# Designing a minibinder against a purine NTP pyrophosphatase

The starting design is a helical, 68-residue minibinder against a non-canonical purine NTP pyrophosphatase from the Rhizobium/Agrobacterium group.

Target: MDPIIFVSRNASKASEYLKIFSAHGMTSIQEPADLTEIQDPDADKIVREKAISAYRQIGRKLFVEHTSFEIEYLNGFPSGLTSHFIEMIGESKICDLFGSGGREAACGVTRIGYCDGKRIHVFKGLLKGRVSDRPSGGTDPWSSFGWNRIFIPDGFDKTLADIGIDVKNEISMRKRAASELIDHLRR

Starting binder: GREVLEGIRLNLEQKLKIVDTFTKALAPHADSPKAREFVRELKYYARHKSTYFPLSLVVDIIEWLGNQ

This is the structural model for those sequences.
């Protein structure tokens, strides 16, 4: 099987995908590119447009990814507007509003957009959990990225930032989304 | 900052997605005049000819919901 092309400038994600595919007897390669990333409340549309942008540049079978945060009490918001949500409100306020009182159910969602040259398929991996009652974890770039300091995955009592990157990668929504793509490729 | 994030450019379909999202989130509170006012405001901005959509309204709704 030819290597599966991951179009991204993010070397850390590319390394993670290589590990995931290698565990299934496959391989992936990173193809860096500047991709169109639209602003849309619907993360499905973001990843689809990203895949279209990538295919126009590469012209080969490829996949791209987008990861977002959803709060159940807000009917799935912020989804595609995750960065705006965190910037507008701030970690501490999000925890104050949703980190208790039965409003805390949340999930991280990774969407993989796979373009086979005919259409774009979207595969999802969900990591269920809850908004923490306060931000927690380090201030290094990985720990403080996105919602890592405010999200406690099911089965744990610590935020992703406190759990750390190795454990996060084992339980990750990225690994779950990649498993769906692998199943598709093997059909 | 907040000033940069007060508004966002959204087409009609994107605005309607936000309206749908928060109308559903507000539905359990339909007996509240404030919740009904928020729904009216969301629909007003979705009907604007401008692509501008005030994220401050979204913040107000989110803060209100988080205190219910």
């Amino acid at each position: 099987m030819d290597p599966i092309i991951f179009v991204s400038r993010n070397a850390s994600k590319a390394s993670e995908y290589l590990k995931i595919f290698s565990a299934h007897g496959m391989t992936s390669i990173q193809e860096p590119a500047d991709l169109t990333e639209i602003q849309d409340p619907d993360a499905d549309k973001i990843v689809r447009e990203k895949a279209i942008s990538a295919y126009r540049q590469i012209g080969r079978k490829l996949f791209v990814e987008h990861t977002s945060f959803e709060i159940e009490y807000l009917n799935g918001f912020p989804s595609g507007l995750t960065s705006h949500f965190i910037e507008m409100i701030g970690e501490s306020k999000i925890c104050d509003l949703f980190g208790s009182g039965g409003r805390e159910a949340a999930c991280g969602v990774t969407r993989i957009g796979y373009c086979d040259g005919k259409r774009i398929h979207v595969f999802k991996g969900l990591l269920k959990g809850r908004v923490s009652d306060r931000p927690s974890g380090g201030t290094d770039p990985w720990s403080s990225f996105g919602w890592n300091r405010i999200f406690i995955p099911d089965g744990f009592d610590k935020t992703l930032a406190d759990i750390g990157i190795d454990v996060k990668n084992e339980i990750s929504m990225r690994k779950r989304a990649a498993s769906e793509l692998i199943d598709h490729l093997r059909r | 900052g907040r000033e940069v994030l007060e508004g966002i450019r959204l087409n009609l379909e994107q605005k309607l997605k936000i309206v749908d999202t928060f109308t559903k989130a507000l539905a359990p509170h339909a007996d509240s005049p404030k919740a009904r006012e928020f729904v009216r405001e969301l629909k007003y901005y979705a009907r604007h000819k401008s692509t501008y959509f005030p994220l401050s309204l979204v913040v107000d709704i989110i803060e209100w919901l988080g205190n219910q």

The binder's second helix runs past the target's Gln39–Pro41 and Tyr73–Phe77 loops. Its fourth helix meets a hydrophobic patch including the target's Phe77, Phe85, Met88 and Phe98. All structures and outcomes here come from computation, not experiment.

## G1Y, T21W, A25Y

Q: Binder Gly1 has no steady contact, Thr21 hydrogen-bonds through backbone to target Asn75, and Ala25 touches target Leu74. Are these substitutions a predicted improvement or regression?

A: A large regression. The variant cannot be placed reliably. Aromatic rings at 21 and 25 may crowd the target loop, though neither is tested alone.

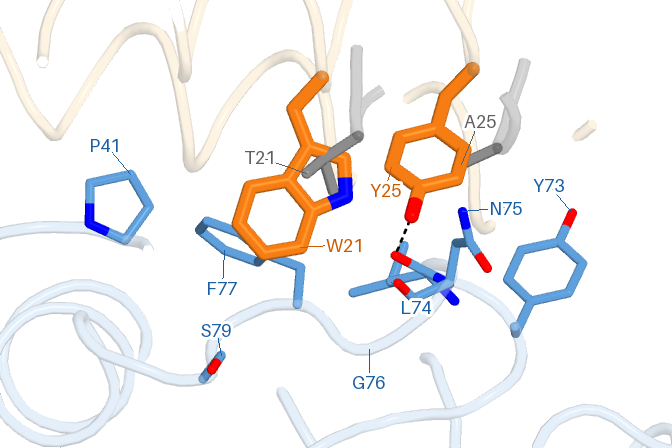
T21W and A25Y near target Leu74, Asn75 and Phe77, with old side chains gray, new ones orange and target residues blue. These views use one predicted model apiece and draw its polar contacts as dashes; the text counts only contacts that most of the models share.

## I18L

Q: Binder Ile18, in helix 2, rests against target Pro41. What is leucine's expected impact on binding?

A: Positive, and I18L is carried forward. Leu18 keeps Pro41 and adds target Phe77, although binder Val58 loses Phe77 and Ile62 loses target Leu74. Branching farther from the backbone probably lets leucine span both rings.

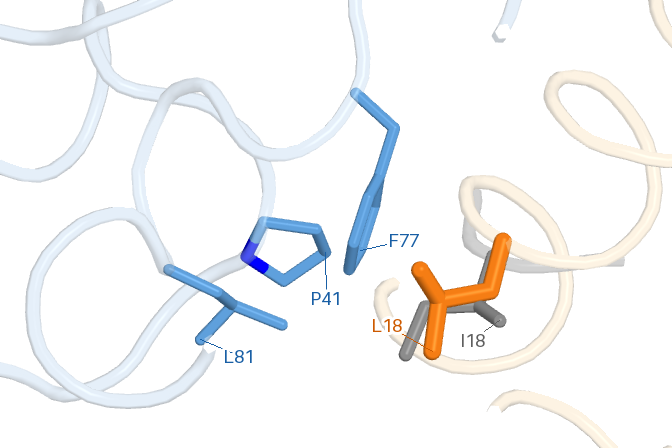
I18L with target Pro41, Phe77 and Leu81.

## L65A

Q: Binder Leu65, in helix 4, lies against target Tyr73 and Leu74, with a backbone hydrogen bond to Tyr73. Should alanine bind better or worse than the best design so far?

A: Much worse, by prediction. The hydrogen bond survives, but the packing goes, as does binder Glu63's salt bridge to target Lys93. A methyl group seems too short to cover this surface.

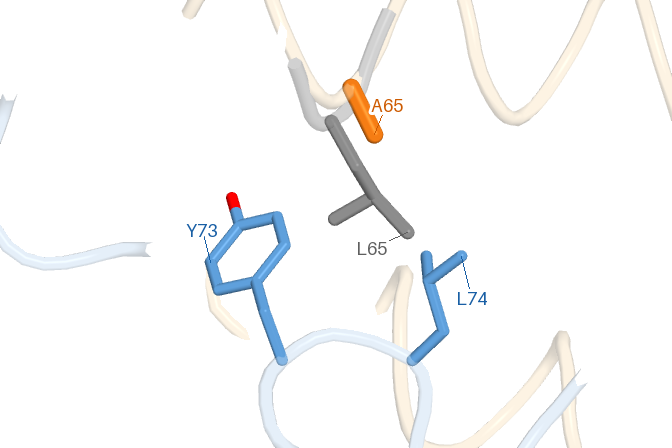
L65A with target Tyr73 and Leu74.

## A25L

Q: Binder Ala25, in helix 2, touches target Leu74. Does leucine make a predicted stronger binder, a weaker one, or no change?

A: A much weaker one. Leu25 still meets Leu74, but binder Thr21 and Lys24 lose target Asn75, and new contacts elsewhere do not compensate. The extra bulk probably pushes the helix off this loop.

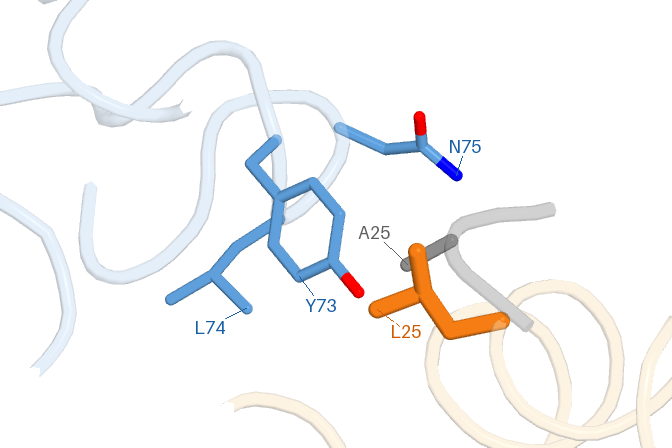
A25L with target Tyr73, Leu74 and Asn75.

## R9K, E13D, I62S

Q: Binder Arg9 has no steady contact, Glu13 forms a salt bridge with target Lys45, and Ile62 sits against target Phe77, Phe85 and Phe98. Is this variant a modelled improvement or regression?

A: A regression. Lys9 grazes target Gln39, and the shorter Asp13 loses the salt bridge. Ser62 touches target Leu74 and Phe85 but gives up the other rings. Small, polar serine seems ill suited here, though its share of the loss is unknown.

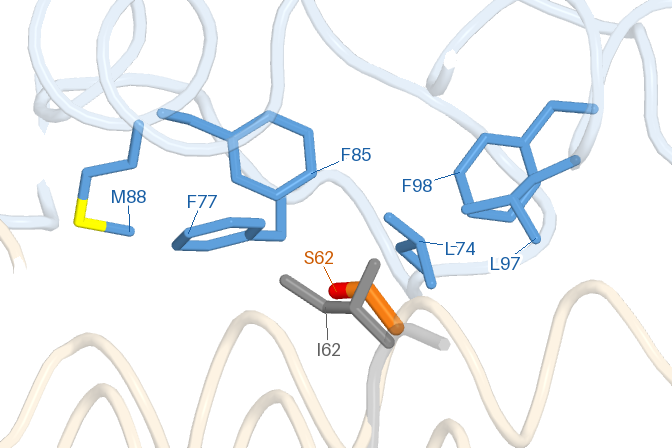
I62S with target Leu74, Phe77, Phe85 and Phe98.

## Q14E, L18I, I62A

Q: Binder Gln14 hydrogen-bonds to target Asp40 and the backbone of Gln39. Leu18 spans target Pro41 and Phe77, and Ile62 meets the phenylalanine cluster. How should these substitutions affect binding?

A: The predicted effect is strongly negative, with no dependable placement. Glu14 could repel Asp40, Ile18 undoes the earlier gain, and Ala62 removes hydrophobic bulk. Any of these may contribute.

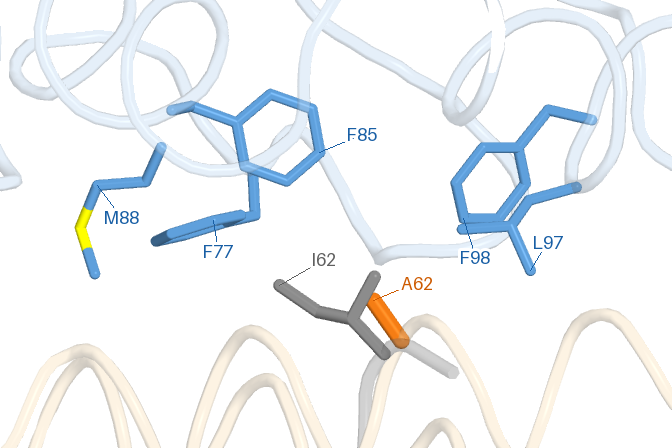
I62A with target Phe77, Phe85 and Phe98.

## L5M

Q: Binder Leu5, in helix 1, touches target Met88. Would a methionine version be expected to bind better or worse?

A: About the same, so leucine stays. Met5 makes no steady contact, suggesting that this packing contributes little.

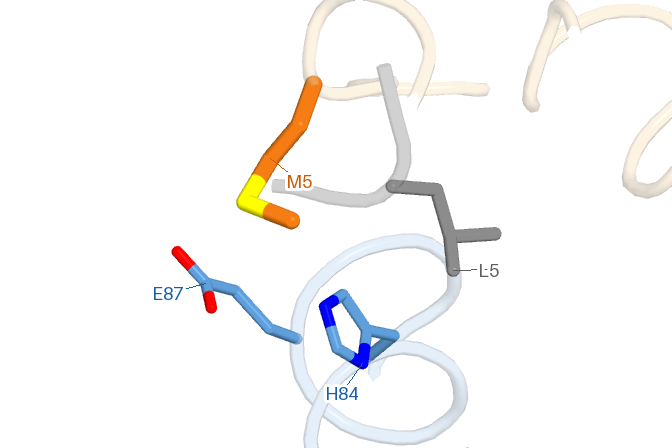
L5M near target His84 and Glu87, with the old binder laid onto the new pose.

## L10T

Q: Binder Leu10, in a loop, only brushes target Gln39 and Pro41. With threonine, is the prediction stronger, weaker or unchanged?

A: Much weaker. Thr10 has no steady contact, but so small a loss does not explain the result. Leucine may support the binder's own loop shape.

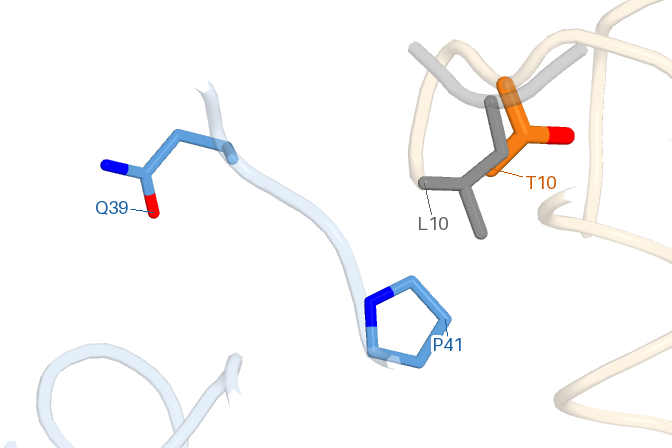
L10T with target Gln39 and Pro41.

## R2E, V4I, I62W

Q: Binder Arg2 has no steady contact, Val4 touches target His84, and Ile62 meets the target's phenylalanines. Does this round compute as an improvement or a regression?

A: A large regression, and the binding position becomes uncertain. Tryptophan may overfill the space at 62, but the helix 1 substitutions could also be responsible.

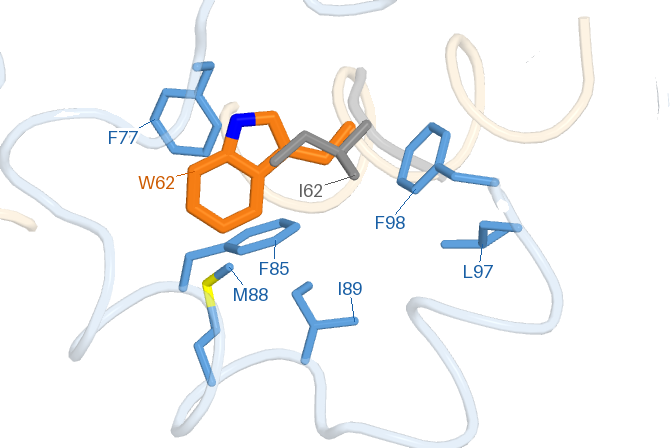
I62W among target Phe77, Phe85 and Phe98, with the variant laid onto the earlier design's pose.

## I8V, F22M, K24R

Q: Binder Ile8, in a loop, touches target His84. In helix 2, Phe22 touches target Phe77 and Lys24 touches target Asn75. What impact on binding is predicted?

A: Negative. Val8 only skims His84 and target Gln39, while Met22 and Arg24 keep their partners. Looser packing at 8 or the missing ring at 22 could account for it.

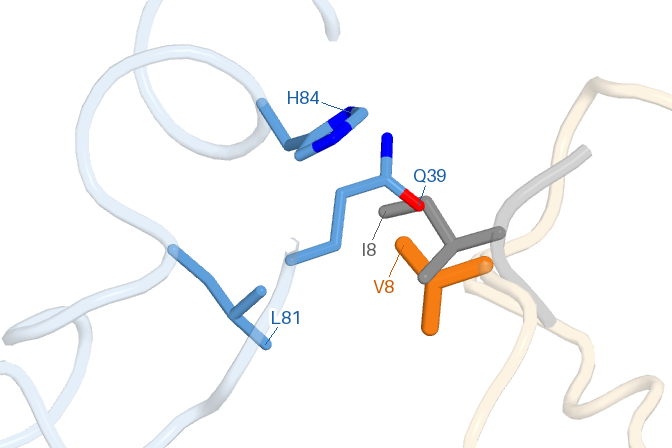
I8V with target Gln39, Leu81 and His84.

## Q14R, A25V, V59S

Q: Binder Gln14 hydrogen-bonds to target Gln39 and Asp40, Ala25 touches target Leu74, and Val59 touches target Met88. Should this variant bind better or worse?

A: Far worse in the model, which finds no convincing arrangement. Arg14 may not reproduce glutamine's hydrogen bonds, Val25 adds bulk where leucine fared badly, and Ser59 is polar beside a methionine. Their effects cannot be separated.

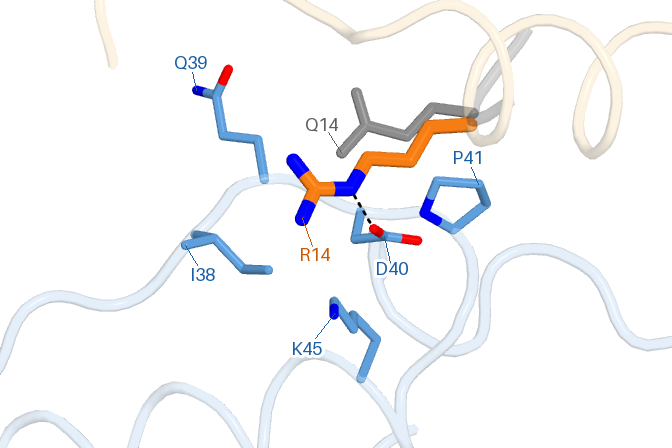
Q14R with target Gln39, Asp40 and Pro41.

## V4A, T51S, P54F

Q: Binder Val4 touches target His84, while Thr51 and Pro54, in helix 4, have no steady contacts. Is the variant predicted to be stronger, weaker or unchanged?

A: Stronger, and all three substitutions are carried forward. Ala4 now lies against target Glu87 and Met88, while Ser51 and Phe54 remain without steady partners. Alanine may let helix 1 settle closer, or replacing proline may steady helix 4. Neither is isolated.

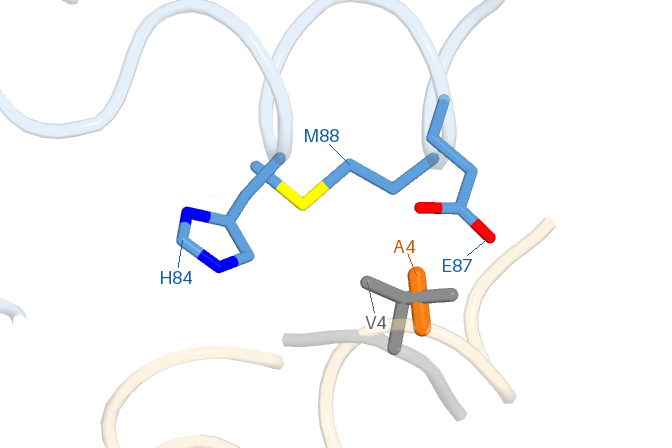
V4A with target His84, Glu87 and Met88.

## A4E, E13Y, V59A

Q: Binder Ala4 touches target Glu87 and Met88, Glu13 pairs with target Lys45, and Val59 touches Met88. Is this a predicted improvement or regression on the best design so far?

A: Neither; it performs on par and is set aside. Glu4 keeps its contacts but brings like charge near Glu87, Tyr13 loses the salt bridge, and Ala59 still reaches Met88. A new salt bridge from binder Lys17 to target Asp42 may offset the costs.

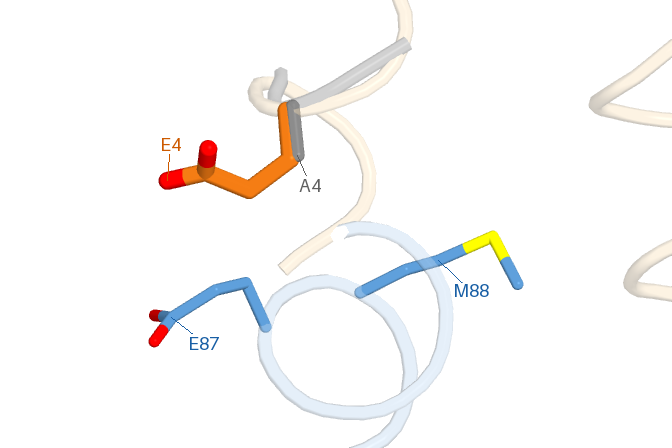
A4E with target Glu87 and Met88.

## Q68V

Q: The binder's terminal Gln68 lightly touches target Tyr73 and Arg103. What is valine's expected impact on binding?

A: Negligible, so glutamine stays. Val68 and binder Leu65 gain backbone hydrogen bonds to Arg103, which may be worth little at an exposed chain end.

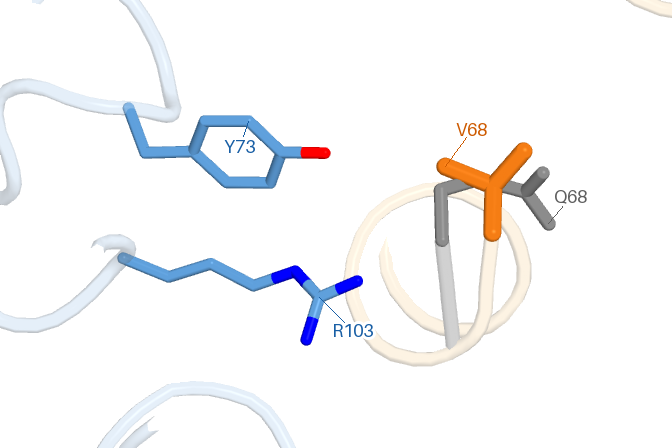
Q68V with target Tyr73 and Arg103.

## K17R

Q: Binder Lys17, in helix 2, rests on target Pro41. Is arginine predicted to bind better or worse?

A: About the same, so lysine stays. Arg17 leaves Pro41 and only grazes target Asp42, suggesting a tolerant position at the rim.

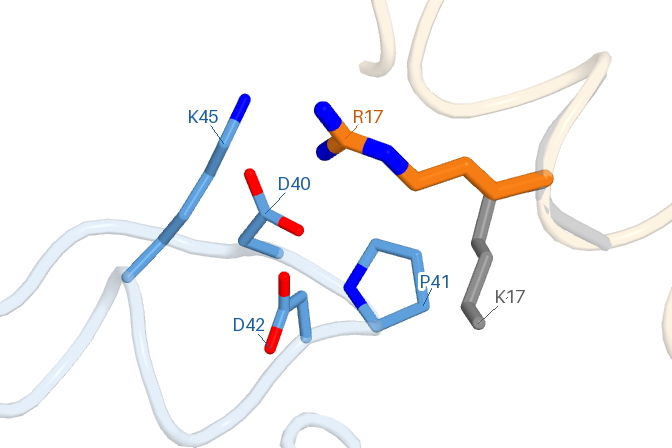
K17R with target Pro41 and Asp42.

## What this target wants

The best design carries V4A, I18L, T51S and P54F, and is predicted to bind far better than the start, with a confidently modelled interface.

Final binder: GREALEGIRLNLEQKLKLVDTFTKALAPHADSPKAREFVRELKYYARHKSSYFFLSLVVDIIEWLGNQ

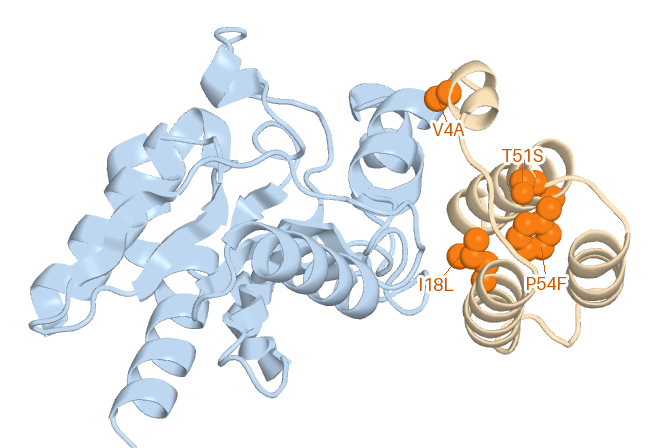
The final complex, with the target pale blue, the binder pale orange and the changed side chains as orange spheres.

The predictions favor well-fitted hydrophobic side chains. Single substitutions support binder Leu18 across target Pro41 and Phe77, Leu65 against target Tyr73 and Leu74, and a small Ala25 that leaves room for contact with target Asn75. They also favor keeping binder Leu10, for unclear reasons.

Combined substitutions more tentatively favor binder Ile62 among the target's phenylalanines, neutral Gln14 hydrogen-bonding to target Gln39 and Asp40, and Ala4, Ser51 and Phe54 as a set. Binder positions 5, 17 and 68 tolerate the replacements tried, and the salt bridge to target Lys45 appears replaceable.

The predictions argue against enlarging binder position 25 or trimming 10 or 65 and, less certainly, against charge at 14 or a much smaller or larger side chain at 62.